Designing a minibinder against Geobacillus 3-hydroxybutyryl-CoA dehydrogenase

The target is 3-hydroxybutyryl-CoA dehydrogenase from Geobacillus, possibly only one domain of it.

Target sequence: MAETIAVIGAGVMGSGIAQTAAMAGKTVHFYDVSETALQNGLASVEKSLRRFVKAGQLSEQEAEAALGRIRPATGSARRSFCASSLKPGI

Starting binder sequence: QNSPFERFSAESGESETAVEVSPSNAPEIIRLVTKGARQAGIDVDVTISRSPDDPNWLRLRFRFTKRD

Co-folded model of the target and the binder:
């Protein structure tokens, strides 16, 4: 099992960080309070990975694996990082 | 040619993103993110602190500034 990181925020840079880590084999918990931001960020990562495949920089299999390593987390789970890492939720 | 960070240089100003990692993971994540951002013409500043809830985790705060 690859090591895990948490990316807090699904903006342009958060999406880039998530993709970078996933391509290096890390499992990424990709976190934002906005479901829309998470979906937009994931779509951007998928689109970018498809460009890597078209350019011959990544195989289809490697791209699929990288995308699968990114695990979105939304809604009330936002506390599991800072404030809710404080919470025994545990 | 392709970069996970290419959209930032096209439309963004300053941005900050937090990442939680284990101490063993931190050097590689810092290196990968810094290298990728530099390739895209983005300055990176990293602040490292311990997670307030779990001493086994580090919080990396990446601050990105467009150079171009």
């Amino acid at each position: 099992m690859a090591e895990t990181i948490a990316v807090i925020g699904a903006g342009v840079m958060g999406s880039g960080i998530a993709q970078t880590a996933a391509m290096a084999g890390k499992t990424v918990h990709f976190y934002d309070v906005s479901e829309t931001a998470l979906q937009n960020g994931l779509a951007s990562v998928e689109k970018s990975l498809r460009r890597f495949v078209k350019a011959g920089q990544l195989s289809e299999q490697e791209a699929e694996a990288a995308l699968g390593r990114i695990r979105p987390a939304t809604g009330s789970a936002r506390r599991s990082f800072c404030a809710s890492s404080l919470k025994p939720g545990i | 040619q392709n970069s996970p960070f290419e959209r930032f240089s096209a439309e963004s100003g300053e941005s900050e993103t937090a990442v939680e990692v284990s101490p063993s993971n931190a050097p590689e994540i810092i290196r990968l993110v810094t290298k990728g951002a530099r390739q895209a013409g983005i300055d990176v500043d990293v602040t490292i602190s311990r997670s307030p809830d779990d001493p086994n985790w580090l919080r990396l705060r990446f601050r990105f500034t467009k150079r171009d």

All structures and all changes in binding described here are computed predictions, and none has been checked by experiment.

The first variant changes the binder's Gln1 to Ser, at a chain end that makes no lasting contact with the target. Predicted affinity rises, and the variant becomes the template for further edits. Ser1 makes no lasting contact either. Elsewhere, binder Asp53 gains a salt bridge to target Arg78, binder Arg59 comes near that same positive charge, and binder Asn25 loses a hydrogen bond to target Glu3. These distant shifts do not clearly explain the gain.

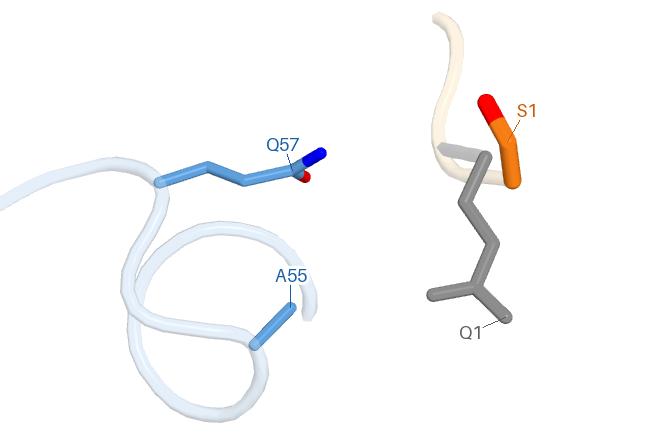
Gln1 to Ser near target Ala55 and Gln57, with the old side chain in gray, the new one in orange and target residues in blue. Dashes in these pictures mark polar contacts in a single prediction; the text follows the consensus of the predictions, so the two can differ.

The next variant combines Pro4 to Ile, Leu32 to Ile, Val33 to Asn and Asp53 to Glu. In the binder's opening loop, Pro4 rests against target Gly16, Gln19 and Phe52. In its helix, Leu32 grazes target Thr20 and Ala24, and Val33 meets target Ile17, while loop residue Asp53 pairs with target Arg78. The predicted loss is large. Ile4 misses Phe52, binder Asn2 loses its hydrogen bonds, and Glu53 switches to target Arg79. Ile32 lies against Thr20, and Asn33 sets a polar amide against Ile17. Losing proline's rigidity may loosen the opening loop, though no edit is isolated.

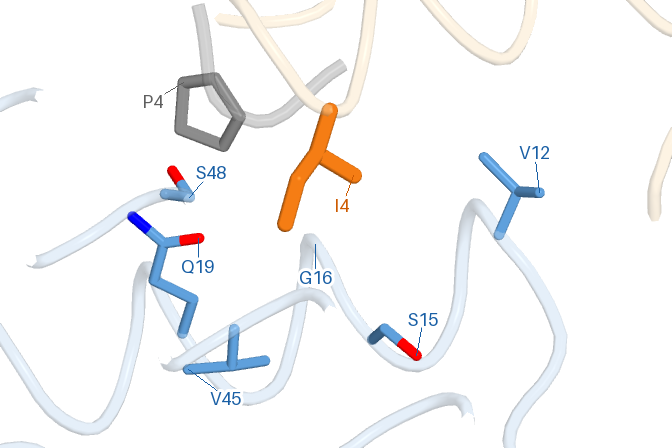
Pro4 to Ile, with the old binder laid onto the new pose, near target Val12, Gly16, Gln19 and Ser48.

Ala18 to Asp alters the binder's first strand, where Ala18 touches target Ile8 and forms a backbone hydrogen bond with it. Predicted affinity holds level, and the template stays. Asp18 keeps both interactions, probably because pairing between strands depends on main-chain atoms that either residue supplies.

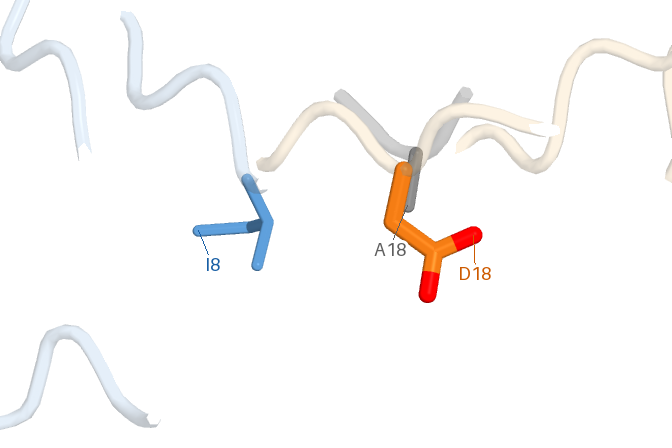
Ala18 to Asp beside target Ile8.

Pro52 to Gln changes a binder loop residue with no persistent contact to the target. The prediction is essentially unchanged, and the edit is not kept. Gln52 also finds no partner, so the position seems to contribute little.

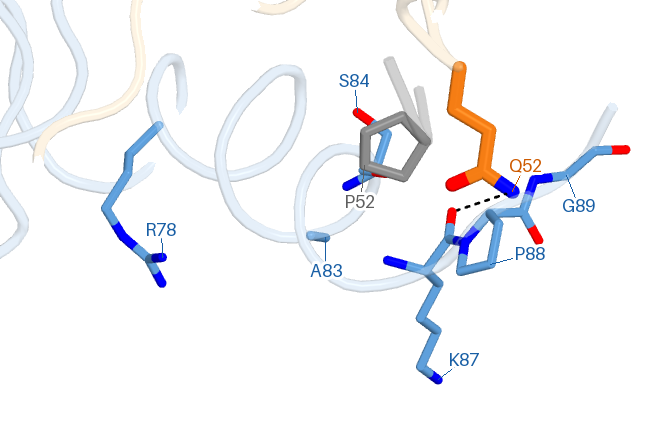
Pro52 to Gln, with target Arg78, Ser84, Lys87 and Pro88.

In the binder's third strand, Phe64 to His replaces a ring that lies against target Met13 and Ile17. The variant comes out behind in the prediction. His64 only brushes Met13 and loses Ile17, although binder Phe8 and Thr17 pick up contacts nearby. The smaller, more polar ring is probably a poorer cover for these hydrophobic side chains.

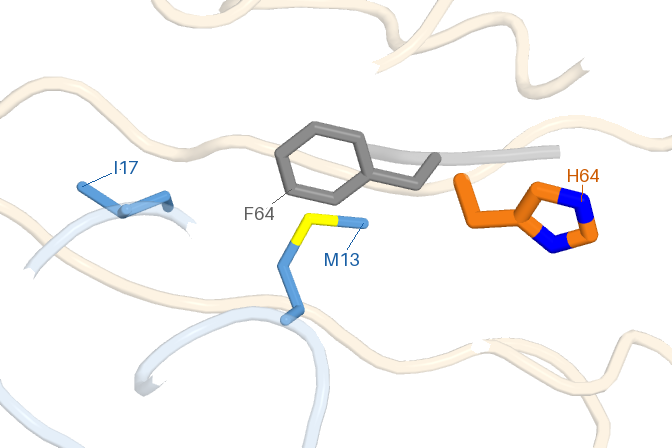
Phe64 to His beside target Met13 and Ile17.

Asp54 to Asn removes a charge from a binder loop residue that just reaches target Cys82. The variant scores about even with the template, which is retained. Asn54 lightly touches target Arg78 and Phe81, and binder Arg59 no longer sits near Arg78. Contacts this marginal seem to matter little.

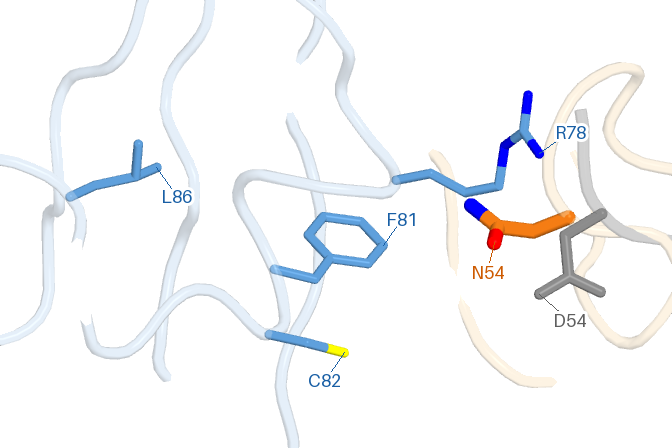
Asp54 to Asn, with target Arg78, Phe81 and Cys82.

Val19 to Glu, Glu28 to Ala, Leu32 to Phe and Arg59 to Glu come together. In the binder's first strand, Val19 nestles against target Ile5 and Ile17. In its helix, Glu28 forms a salt bridge with target Lys26 and Leu32 skims target Thr20 and Ala24, while Arg59 of its third strand lies near target Arg78. Predicted affinity falls steeply. The binder cannot be placed reliably, so its new contacts are unknown. Burying a charge between two isoleucines is a plausible cause, but the lost salt bridge or the other edits could contribute.

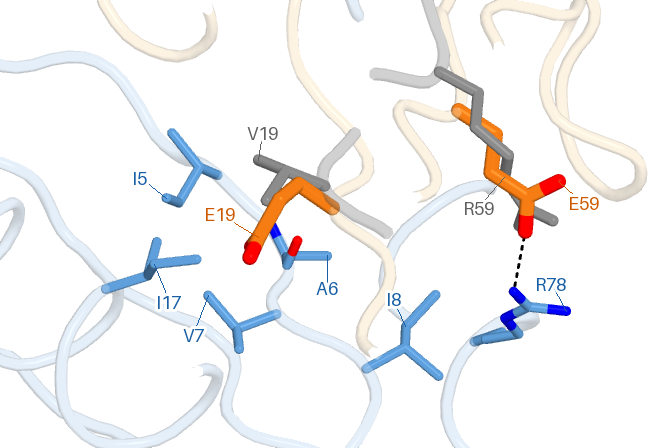
Val19 to Glu and Arg59 to Glu, with target Ile5, Ile17 and Arg78.

Another variant carries Glu6 to Lys, Leu32 to Asp, Val33 to Tyr and Pro52 to Trp. Binder Glu6 pairs with target Arg51, Leu32 is at the fringe of target Thr20 and Ala24, Val33 contacts target Ile17, and Pro52 has no regular partner. Together the edits are predicted to weaken binding greatly. Tyr33 keeps Ile17 and adds a hydrogen bond to Thr20, but Lys6, Asp32 and Trp52 engage nothing, and binder Asn2 loses its hydrogen bonds. Reversing the charge opposite Arg51 may unseat the opening loop, and aspartate may destabilize the binder's helix.

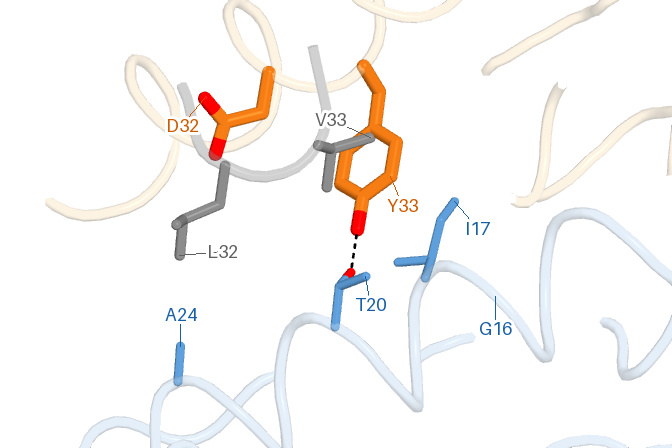
Val33 to Tyr and Leu32 to Asp, with target Ile17, Thr20 and Ala24.

The following edits are Phe5 to Val, Ser15 to Asn, Glu20 to Lys and Pro52 to Met. Binder Phe5 covers target Met13, Gly16 and Ile17, and Ser15 grazes Met13. Binder Glu20 bonds through its backbone to target Ala6 and touches target Ile8, while Pro52 is free. This variant scores far below the template. Val5, Asn15 and Met52 make no lasting contact, and binder Asn2 and Pro4 lose part of their hold. Lys20 keeps the backbone bond and meets target Phe81. The likeliest cause is that valine is too short to replace the aromatic ring, though that edit is not tested alone.

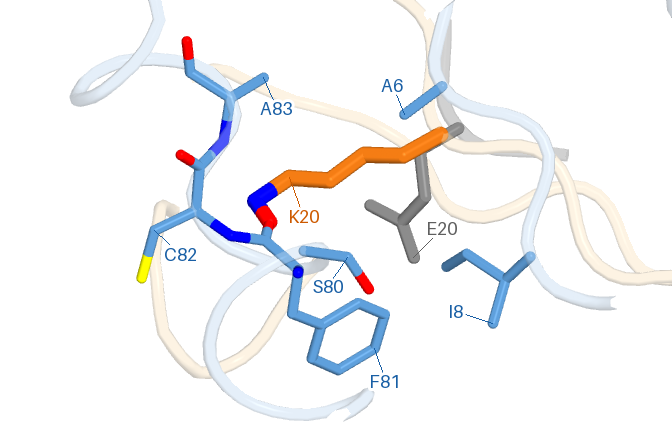
Glu20 to Lys, with target Ala6, Ile8 and Phe81.

Ser15 to Ala removes a hydroxyl from the binder's first strand, at a residue in faint contact with target Met13. There is no clear predicted gain or loss, and the template stands. Ala15 loses the contact, which was presumably worth little.

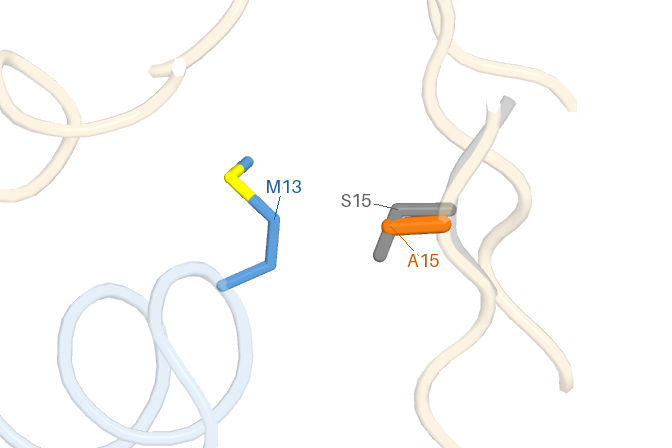
Ser15 to Ala near target Met13.

Thr17 to Val, Ala18 to Asp, Asp54 to Asn and Asp68 to Gln are then made together. In the binder's first strand, Thr17 touches target Ile17 and Ala18 pairs with target Ile8. Binder Asp54 just reaches target Cys82, and the terminal Asp68 has no partner. The variant comes out ahead in the prediction and becomes the template, carrying all four edits forward.

Val17 contacts target Met13 and Gly14 as well as Ile17, and binder Ser15 settles against Met13. Asp18 preserves the strand pairing, Asn54 rests on target Phe81, and Gln68 stays free. Valine trades threonine's hydroxyl for a methyl group while keeping the branched shape, which suits both a strand and a hydrophobic neighborhood. Since the edits at 18 and 54 are neutral alone, Val17 is an attractive explanation, but Gln68 or a combined effect cannot be excluded.

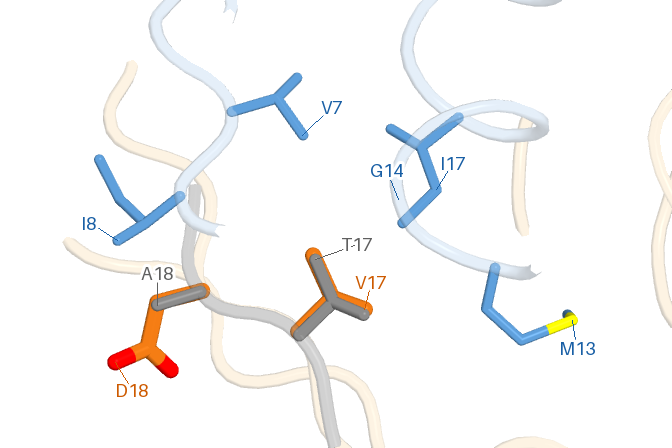
Thr17 to Val and Ala18 to Asp, with target Ile8, Met13, Gly14 and Ile17.

Glu20 to Leu changes the binder strand residue whose backbone bonds to target Ala6. Predicted affinity stays about where it was, so Glu20 remains. Leu20 keeps the bond and adds contact with target Ala6 and Ile8. As at position 18, the backbone seems to matter more than the side chain.

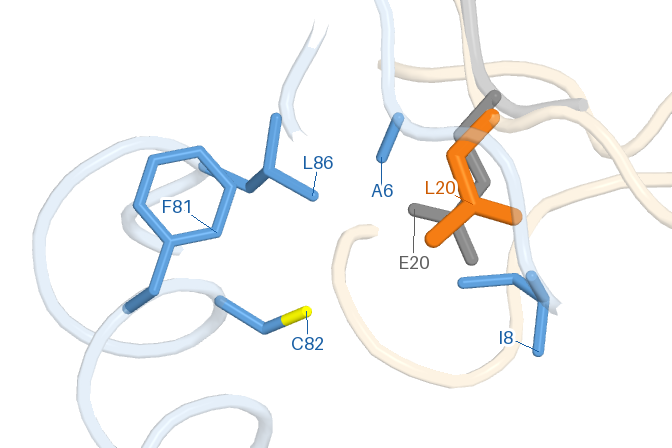
Glu20 to Leu, with target Ala6, Ile8 and Phe81.

The next set is Asn2 to His, Ile29 to Arg, Leu32 to Val and Phe64 to Tyr. Binder Asn2 lies against target Arg51 and Phe52, with hydrogen bonds to the Arg51 backbone and to target Gln57. In the binder's helix, Ile29 contacts target Ile5 and Lys26, and Leu32 brushes target Thr20 and Ala24. Binder Phe64 covers target Met13 and Ile17. A large predicted loss follows, and no trustworthy arrangement of the complex emerges. Arg29 would bring a positive charge beside Lys26, Tyr64 would add a hydroxyl to a hydrophobic patch, and His2 may not reproduce the amide's bonds. Their effects cannot be separated.

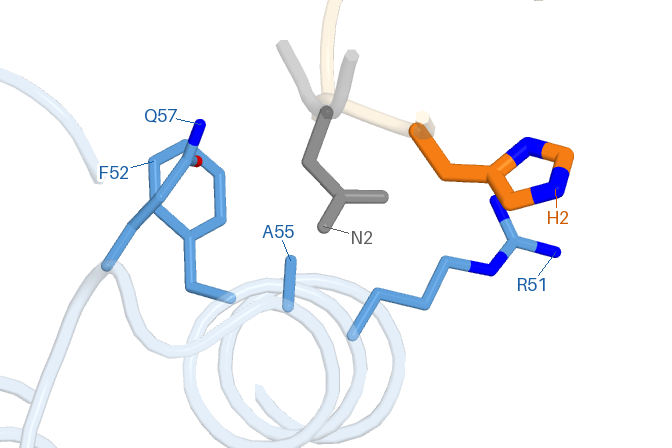
Asn2 to His, with target Arg51, Phe52 and Gln57.

Asn25 to Thr in the binder's helix accompanies three loop edits: Asp53 to Glu, Pro55 to His and Asn56 to Ile. Asn25 touches target Glu3 and hydrogen-bonds to target Lys26, Asp53 engages target Arg78 and Cys82, and Pro55 and Asn56 have no partners. Predicted affinity falls. Thr25 bonds to Glu3 instead of Lys26, and none of the three new loop residues holds the target. Binder Ile29, Val33 and Trp57 gain contacts, but binder Phe64 loses target Ile17. A shift in how the binder sits may be responsible.

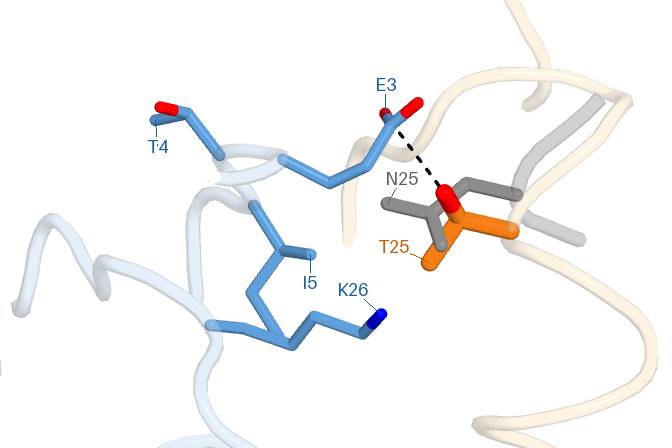
Asn25 to Thr, with target Glu3, Ile5 and Lys26.

Ser1 to Ala, Phe8 to Ile, Ile29 to Ser and Asn54 to Gln form another variant. Binder Ser1 is free, Phe8 meets target Met13, Ile29 leans on target Ile5 and Lys26, and Asn54 touches target Phe81. Binding is predicted to weaken sharply. Ala1 remains free and Ile8 of the binder still reaches Met13, but Ser29 hardly contacts its neighbors and Gln54 leaves Phe81. New contacts from binder Pro4, Glu28 and Leu32 do not compensate. A small polar serine probably leaves a gap beneath the helix, although the smaller side chain at position 8 may also cost something.

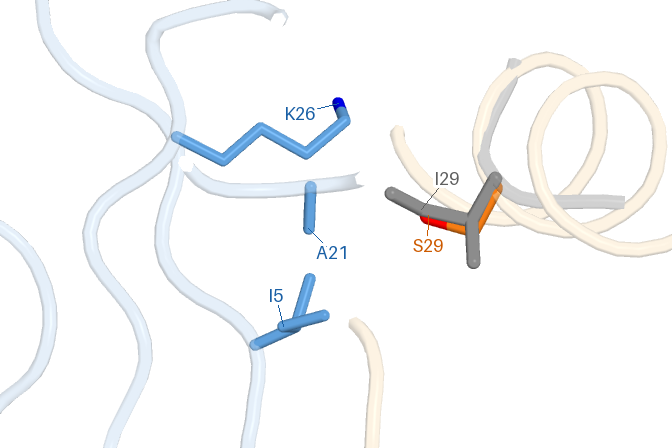
Ile29 to Ser, with target Ile5, Ala21 and Lys26.

Asn56 to Phe and Trp57 to Phe in a binder loop are joined by Phe62 to Met and Phe64 to Gln. Asn56 has no partner, Trp57 rests on target Thr4, Phe62 skims target Ile17, and Phe64 spans target Met13 and Ile17. The variant scores below the template in the prediction. Phe56 stays free, Phe57 only grazes Thr4, and Met62 contacts Ile17. Gln64 keeps just a trace of contact with Met13, which also loses binder Phe5, Ser15 and Ile42 while gaining binder Val44. The result resembles that with His64, again suggesting that a polar residue fits poorly here, though the other edits may share the cost.

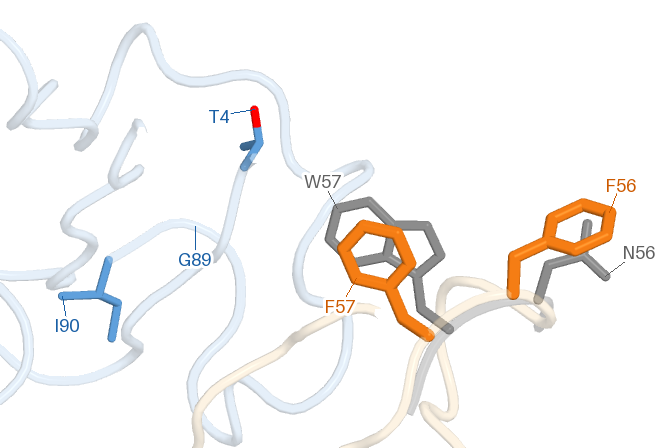
Trp57 to Phe and Asn56 to Phe, with target Thr4, Gly89 and Ile90.

Asp53 to His replaces the binder loop residue that forms a salt bridge with target Arg78 and touches target Cys82. The prediction shows no real difference, and the template is kept. His53 holds neither contact, so this salt bridge appears dispensable and is unlikely by itself to explain the earlier losses in variants with Glu53.

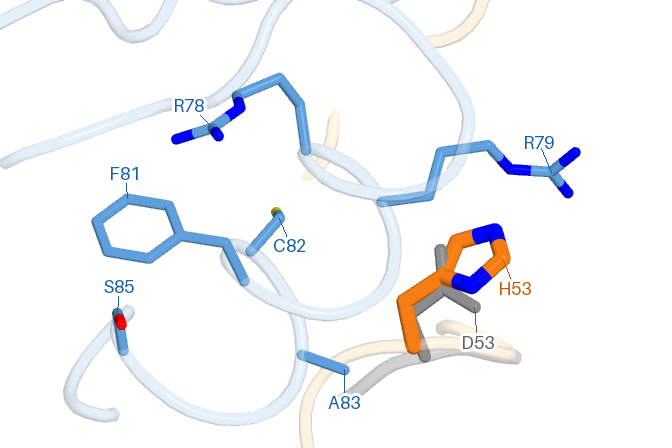
Asp53 to His, with target Arg78, Arg79 and Cys82.

The best design overall carries Gln1 to Ser, Thr17 to Val, Ala18 to Asp, Asp54 to Asn and Asp68 to Gln. It is predicted to bind more strongly than the starting design, with a confidently modelled interface.

Final binder sequence: SNSPFERFSAESGESEVDVEVSPSNAPEIIRLVTKGARQAGIDVDVTISRSPDNPNWLRLRFRFTKRQ

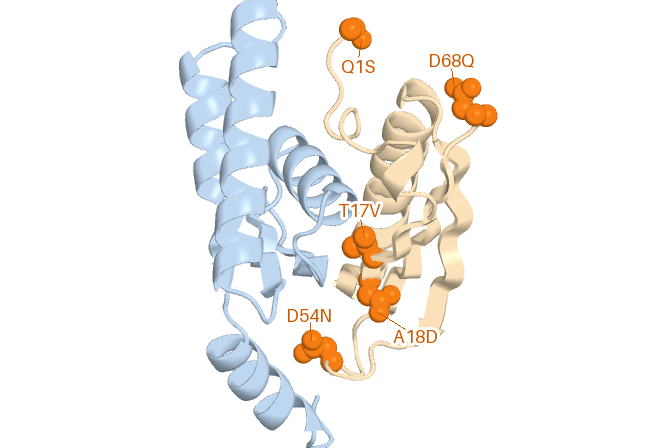
The whole final complex, with the target in pale blue, the binder in pale orange and the side chains that differ from the start as orange spheres.

The predictions favor a binder that covers target Met13 and Ile17 with hydrophobic side chains: phenylalanine at binder positions 5, 8 and 64, valine at 17, 19 and 33, and isoleucine at 42. Binder Val19, Val21 and Ile29 extend that cover to target Ile5. Alongside, binder positions 18 and 20 pair through their backbones with target Ile8 and Ala6, and tolerate some variation in side chain.

At the edges, the favored design keeps Asn2, Pro4 and Glu6 against the target's surface around Arg51, Phe52 and Gln57, and Asn25 and Glu28 beside target Lys26. Single edits at binder positions 15 and 52 to 54 make little predicted difference. The changes to avoid are those that shrink the hydrophobic side chains or make them polar or charged, and those that disturb the opening loop. Only at position 64 does a single edit demonstrate such a predicted loss, and the other preferences are inferred from contacts and combined edits.